Mutating a nanobody against an ArpU family regulator

The target is an ArpU family transcriptional regulator from the Bacillus cereus group.

Target sequence: MKQLSLLPTIDKETEKKVQKEVINILKEYRALKIYFENAAEQKKEGVILFSRIGELERFNRMKFEQIEKVLQYVLDEEQRNIIVAKYLSNKKCNDDYIYDKLLMNRDKYYKKKKNAFWLIAISLGIM

Starting nanobody binder, numbered sequentially along the chain: EVQLVESGGGVVQPGGSLRLSCVASRIDVSLTLTAWYRQTPGNQRDWLATIFRNGSTIYADSVKGRFTVSRDNAKNTVYLQMNSLRPEDTALYYCRDALNDYWGQGTLVTVSS

The two are predicted to dock like this:
């Protein structure tokens, strides 16, 4: 993973702030996915959504698409599986349960999770 | 569409100060993350600092203690206060709306005696 050797050095406090924001963005992505699924269902049933403003929906769609591209094209399969299981599922799962289900060594799991976190942060322009 | 306009660049002596502004339109700066970068010719853009939606900030080690990011929601503006400037701070400075992936055009800062 060459990209980690090129990252700026940051302290632990900064790392925690970045991690918190990445987690918040992932929660928003999950909520936006549900929002867009509901909007598509209402349109299919012929419902007109006059109370929704087009500018807000376009803004939310742009955020959704940016995050989806990161998850699909920037993360590797193992990294994606970790992020989906930990942050994007409707079940609260601790890390021990997740790396057992994914058949990963504990040290590999935490390294993959940390690298996924930094790739998301850089790709979204947090850093 | 979103527009970001940087200003405040100029020529300053080493040890001097400048305040850069990033004025946003068609987006609320309090609802996005605004980051500052700089670029020298032939190099990639270097991340400098970010202000989060809740107002907290992070800095690259190279500028920590010398640069401060702040935000004025009423003016829809993000600032970069640069103190104790050095010749190596000479660069084109950009602001970026991270959540919408928009960049400003840049403002030039030159630090020379």
């Amino acid at each position: 993973m060459k990209q980690l050797s090129l990252l700026p050095t940051i302290d632990k406090e900064t790392e925690k702030k970045v991690q918190k924001e990445v987690i918040n963005i992932l929660k928003e992505y999950r909520a936006l996915k549900i929002y867009f699924e509901n909007a598509a269902e209402q349109k299919k049933e012929g419902v007109i959504l006059f109370s929704r403003i087009g500018e807000l929906e376009r803004f939310n769609r742009m955020k959704f698409e940016q995050i989806e591209k990161v998850l699909q094209y920037v993360l590797d399969e193992e990294q994606r599986n970790i992020i989906v299981a930990k942050y994007l599922s409707n079940k609260k799962c601790n890390d021990d349960y997740i790396y057992d289900k994914l058949l990963m060594n504990r040290d590999k799991y935490y390294k993959k999770k940390k690298n996924a976190f930094w790739l998301i942060a850089i790709s979204l322009g947090i850093m | 569409e979103v527009q970001l306009v940087e200003s405040g660049g100029g020529v300053v002596q080493p040890g001097g100060s400048l305040r850069l502004s990033c004025v946003a339109s068609r987006i609320d700066v309090s609802l996005t993350l605004t980051a500052w970068y700089r670029q020298t010719p032939g190099n990639q853009r270097d991340w400098l600092a970010t202000i989060f939606r809740n107002g907290s900030t992070i800095y690259a080690d190279s500028v920590k203690g010398r640069f401060t990011v702040s935000r004025d929601n009423a003016k829809n503006t993000v600032y970069l206060q640069m103190n104790s400037l050095r010749p190596e701070d000479t660069a084109l400075y950009y602001c970026r709306d991270a959540l919408n992936d928009y960049w400003g055009q840049g403002t030039l800062v030159t630090v020379s005696s």

All structures and binding outcomes here are computed; none is measured.

Does p.Phe52Tyr/p.Arg53Lys improve or worsen binding to the target?

Prediction: It worsens it greatly. In the starting binder's CDR2, Phe52 rests against target Lys17, Glu21 and Ile126, while Arg53 forms salt bridges with target Glu21 and Glu28. The variant has no reliable modelled pose, and neither mutation can be blamed alone. The starting sequence remains the working design.

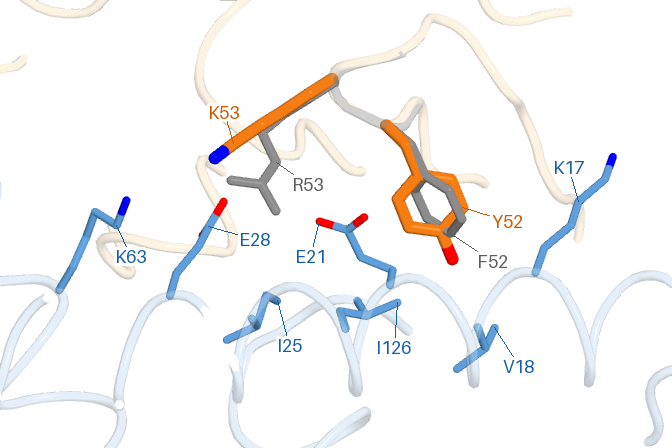
p.Phe52Tyr/p.Arg53Lys is overlaid on the earlier pose near target Lys17, Glu21, Glu28 and Ile126, with old side chains gray, new ones orange and target residues blue. Only one of the repeated predictions is pictured each time, with dashes for its possible hydrogen bonds; the discussion ignores those that don't recur across predictions.

Would p.Leu31His/p.Thr32Trp tighten or loosen the grip on the target?

Prediction: Tighten it. Neither original CDR1 residue makes a lasting contact. Now binder His31 meets target Phe59, and binder Trp32 lies against target Ile25, Phe59 and Lys63. Covering this largely hydrophobic helical surface with rings plausibly outweighs the packing lost elsewhere. Both mutations enter the working design.

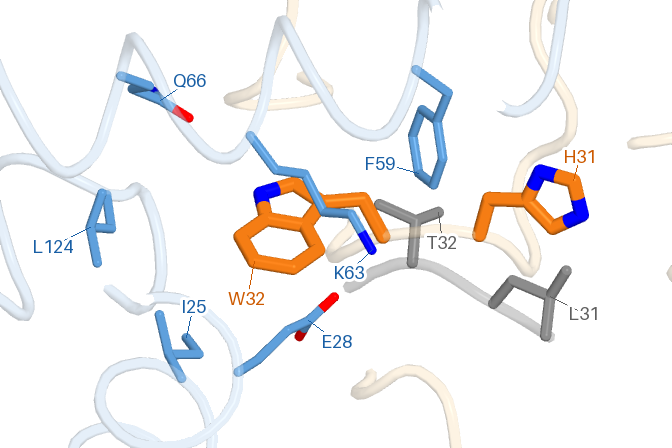
p.Leu31His/p.Thr32Trp is shown with target Ile25, Phe59 and Lys63.

How does p.Ile58Pro alter the interaction between binder and target?

Prediction: The interaction is sharply diminished. Binder Ile58, in CDR2, sits against target Thr14 and Lys17. With proline, which may distort the local backbone, no convincing complex emerges. Ile58 stays.

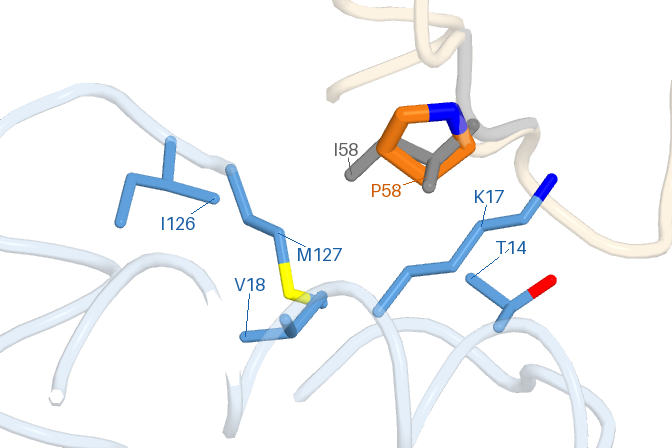
p.Ile58Pro is overlaid on the earlier pose beside target Thr14, Lys17 and Val18.

Does the p.Ala35Thr/p.Tyr59Trp variant outperform the working design at binding?

Prediction: No, they perform alike. Binder Ala35 only grazes target Gly125, whereas threonine hydrogen-bonds to its backbone. Binder position 59 just brushes target Ile10 with either ring. The added bond brings no evident net benefit, and neither mutation is kept.

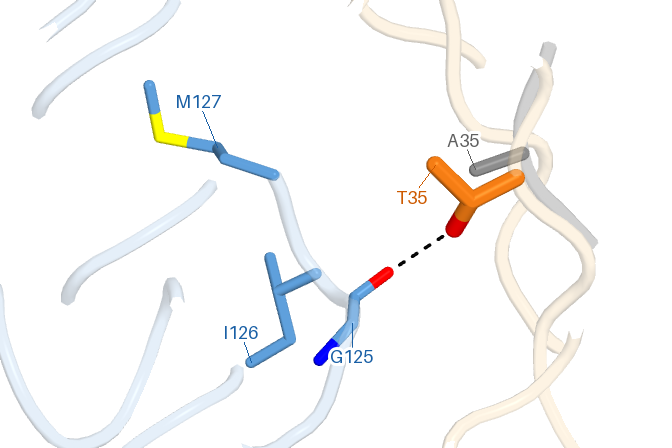
p.Ala35Thr is shown with target Gly125, Ile126 and Met127.

Which better describes the p.Ile58Asn variant: a stronger binder than the working design, or a weaker one?

Prediction: A much weaker one. It cannot be placed on the target with confidence. A polar amide may be a poor substitute for isoleucine against the nonpolar parts of target Thr14 and Lys17. The working design is unchanged.

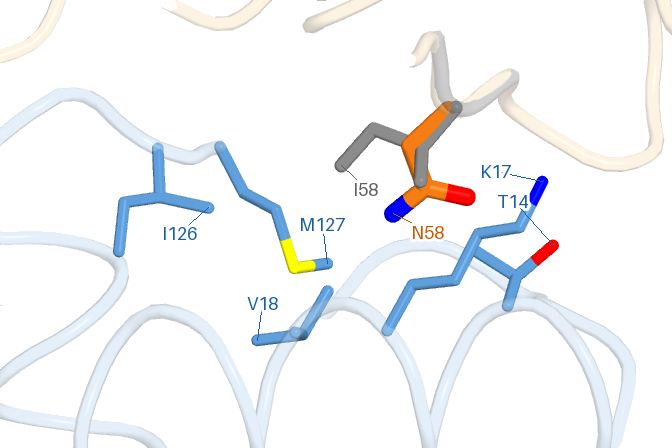
p.Ile58Asn is overlaid on the earlier pose near target Thr14, Lys17 and Val18.

What is the effect of p.Ile58Ala on binding?

Prediction: Neutral. Alanine gives up the packing against target Lys17 and scarcely reaches target Thr14, while binder Leu33 regains contact with target Glu21. Isoleucine's bulk thus seems dispensable, suggesting that proline and asparagine introduce problems beyond lost packing. The working design keeps Ile58.

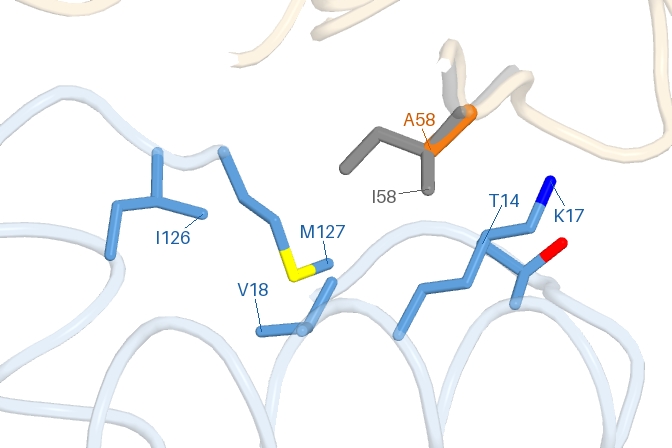
p.Ile58Ala is shown with target Thr14, Lys17 and Val18.

Does p.Thr50Asp/p.Ile58Pro improve or worsen binding?

Prediction: It worsens it greatly. Binder Thr50 touches target Ile126 and hydrogen-bonds to its backbone, but the variant finds no dependable pose. Because p.Ile58Pro does similar damage alone, this design says little about the aspartate. Both mutations are dropped.

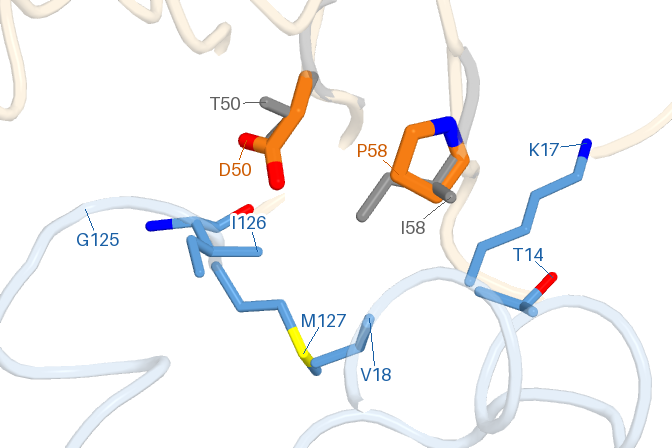
p.Thr50Asp/p.Ile58Pro is overlaid on the earlier pose near target Thr14, Lys17 and Ile126.

Would p.Trp32Thr/p.Ile58Tyr tighten or loosen the grip on the target?

Prediction: Loosen it, by a wide margin. The binder loses the ring that covers target Ile25, Phe59 and Lys63, and gains one that might crowd target Thr14 and Lys17. No trustworthy pose results, and either change could be responsible. Neither is kept.

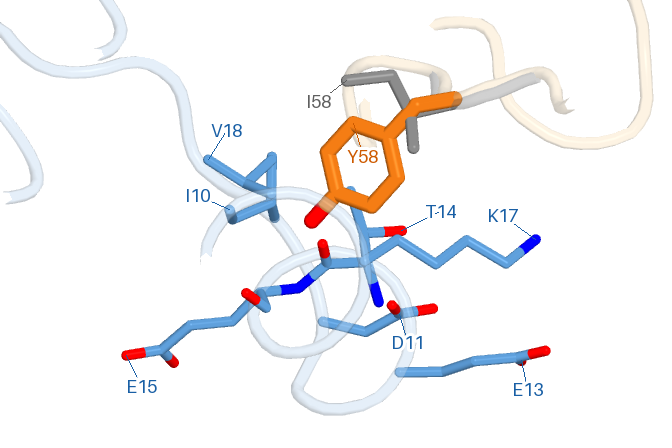
p.Ile58Tyr is overlaid on the earlier pose near target Ile10, Thr14 and Lys17.

How does p.Arg53Lys alter the interaction between binder and target?

Prediction: The interaction is enhanced. The local contacts do not explain why: lysine loses arginine's salt bridges to target Glu21 and Glu28 and remains near the like charge of target Lys63. The benefit may come from a shift elsewhere, as binder His31 gains a backbone hydrogen bond with target Lys63, binder Trp32 trades target Phe59 for Ile67, and binder Lys64 pairs with target Glu13.

Lys53 joins the working design. This casts suspicion on p.Phe52Tyr in the first design, although CDR1 also differs between the two.

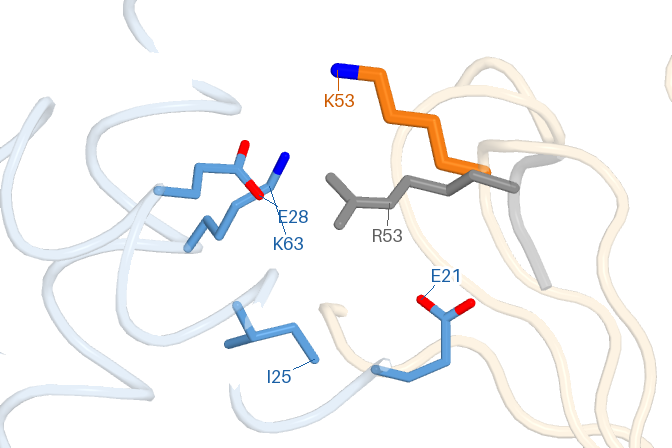
p.Arg53Lys is shown with target Glu21, Glu28 and Lys63.

Does the p.Leu99Arg variant outperform the working design at binding?

Prediction: No, it underperforms. Binder Leu99, in CDR3, nestles against target Phe59, Met62 and Lys63, of which arginine retains only Phe59. A positive charge probably suits this greasy patch beside a lysine poorly. Leu99 stays.

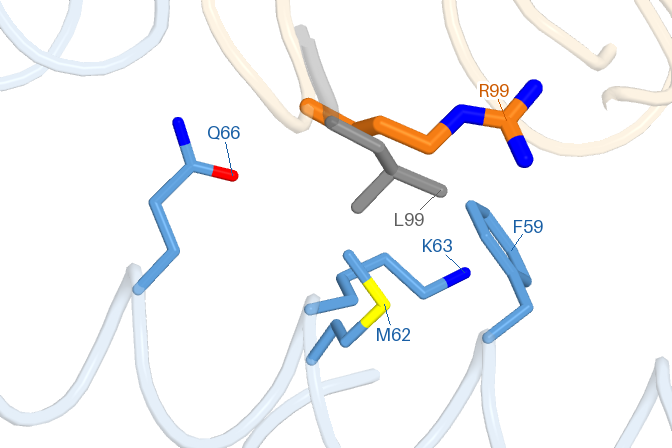
p.Leu99Arg is shown with target Phe59, Met62, Lys63 and Gln66.

Is the p.His31Arg variant a stronger binder than the working design, or a weaker one?

Prediction: Neither; it binds equivalently. Arginine still leans on target Phe59 but loses the backbone hydrogen bond with target Lys63. A salt bridge gained between binder Lys53 and target Glu28 may compensate. The working design retains His31.

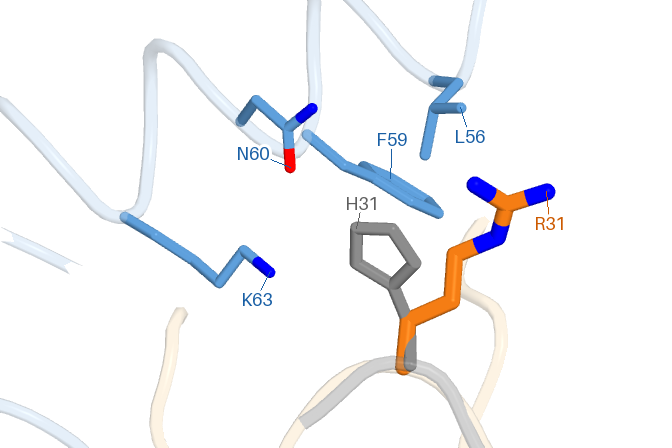
p.His31Arg is shown with target Phe59 and Lys63.

What is the effect of p.Ser56Asn/p.Leu99Pro on binding?

Prediction: Neutral. Binder Ser56 hardly reaches target Glu21, while asparagine hydrogen-bonds to it. Binder Pro99 keeps leucine's contacts with target Met62 and Lys63 but exchanges Phe59 for Gln66, where it also makes a backbone hydrogen bond. Gains and losses may cancel, and neither mutation is carried forward.

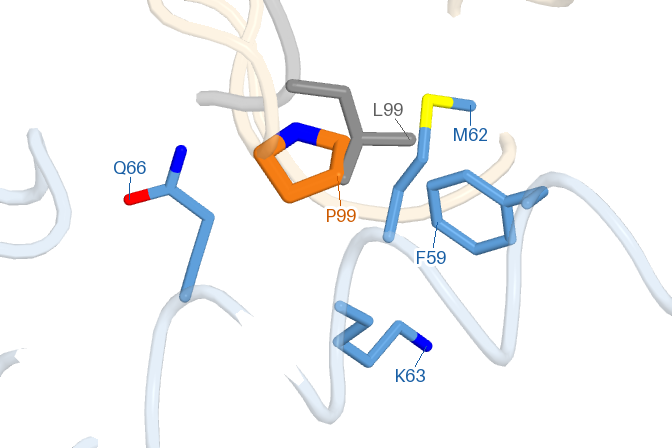
p.Leu99Pro is shown with target Phe59, Met62, Lys63 and Gln66.

Does p.Ala98Asp improve or worsen binding to the target?

Prediction: It worsens it severely. Binder Ala98, in CDR3, lightly touches target Gln66 and Leu124. Aspartate leaves no credible pose, perhaps because its charge would be partly buried without a partner. Ala98 stays.

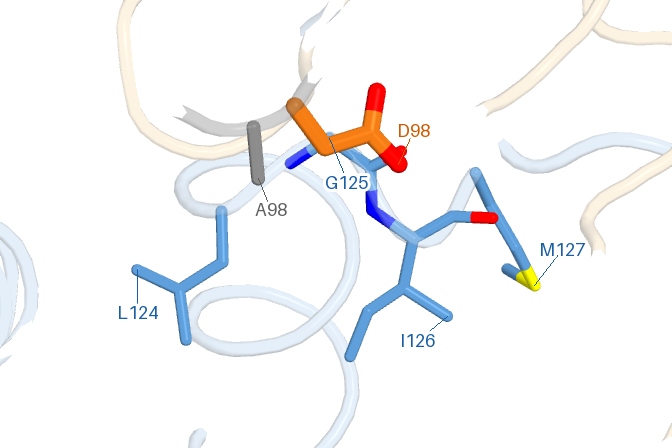
p.Ala98Asp is overlaid on the earlier pose near target Leu124 and Gly125.

Would p.Leu33Tyr tighten or loosen the grip on the target?

Prediction: Tighten it. Binder Leu33, in CDR1, contacts target Ile126. Tyrosine preserves that contact, extends to target Ile25 and Glu21, and hydrogen-bonds to the glutamate. A ring with a polar tip seems well matched to this mixed surface. Nearby, binder Trp32 leaves target Ile67 and bonds to the backbone of target Leu124. Tyr33 enters the working design.

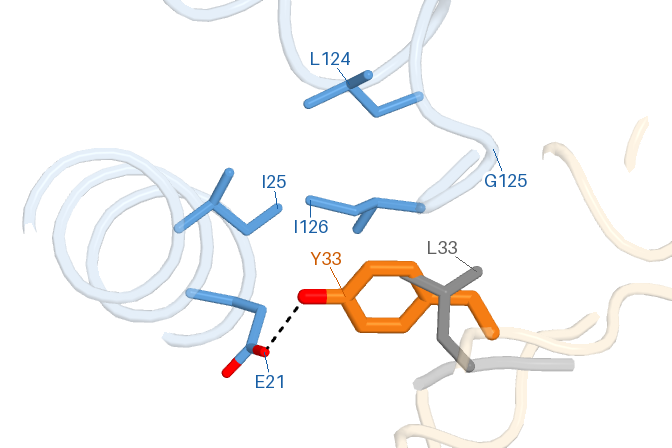
p.Leu33Tyr is shown with target Glu21, Ile25 and Ile126.

How does p.Tyr33Ile alter the interaction between binder and target?

Prediction: The interaction is diminished. Isoleucine holds on to target Ile126 but loses Glu21 and Ile25. Like leucine, it lacks tyrosine's reach and hydroxyl, which suggests that hydrophobicity alone is not the best fit here. Tyr33 stays.

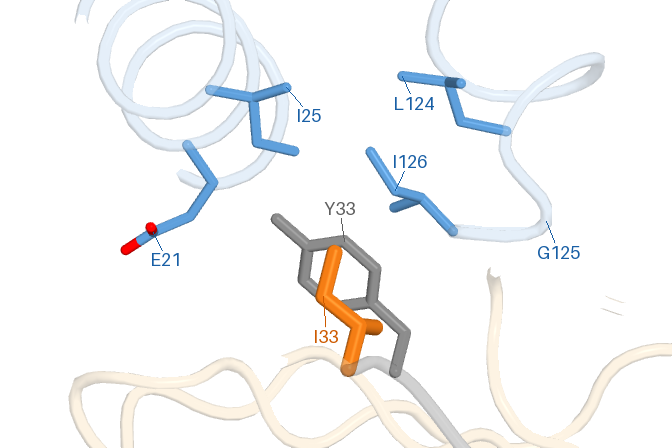
p.Tyr33Ile is shown with target Glu21, Ile25 and Ile126.

Does the p.Ala35Val/p.Ala98Pro variant outperform the working design at binding?

Prediction: Yes, it outperforms. Binder Val35 skims target Ile126 as well as Gly125, and binder Pro98 replaces alanine's packing against target Leu124 with a backbone hydrogen bond to target Gln66. Binder Trp32 gains a hydrogen bond to target Glu28, while binder Tyr33 loses its bond to target Glu21. Valine may fill space and proline may stiffen CDR3, but their contributions cannot be separated. Both are kept.

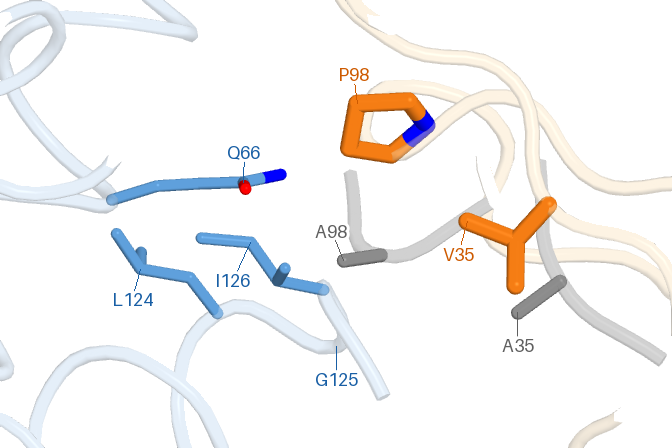
p.Ala35Val/p.Ala98Pro is shown with target Gln66, Leu124, Gly125 and Ile126.

The best design overall carries p.Leu31His/p.Thr32Trp/p.Leu33Tyr/p.Ala35Val/p.Arg53Lys/p.Ala98Pro. It is predicted to bind far better than the start, with a confidently modelled interface.

Final sequence: EVQLVESGGGVVQPGGSLRLSCVASRIDVSHWYTVWYRQTPGNQRDWLATIFKNGSTIYADSVKGRFTVSRDNAKNTVYLQMNSLRPEDTALYYCRDPLNDYWGQGTLVTVSS

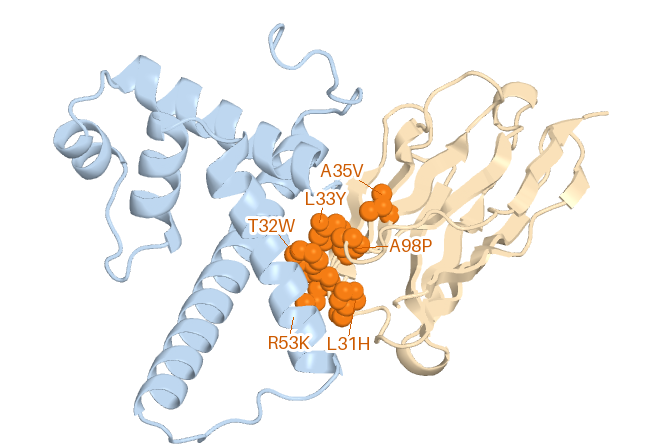
The whole final complex shows the target in pale blue and the binder in pale orange, with side chains that differ from the start as orange spheres.

What does this target want from a binder? The predictions favor large aromatic side chains with polar groups in CDR1. In the final model, binder Trp32 lies against target Lys63 and Ile67 and bonds to Glu28, while binder Tyr33 spans target Ile25, Leu124 and Ile126. Binder position 31 accepts histidine or arginine. Uncharged residues are favored at binder positions 98 and 99: proline at 98, tested only together with Val35, and leucine at 99 against target Phe59, Met62 and Lys63.

In CDR2, the predictions prefer lysine to arginine at position 53, near target Glu28, and favor isoleucine or alanine at 58, facing target Thr14. Binder Thr50 and Phe52 hold target Ile126, and binder framework residues Trp47, Asp61 and Lys64 engage the target's stretch from Pro8 to Thr14, though none of these is tested alone.

The binder changes to avoid, by these predictions, are proline or asparagine at 58, aspartate at 98, arginine at 99 and a return to an aliphatic side chain at 33. Tyrosine at 52 or 58 is suspect, but each appears only alongside another mutation.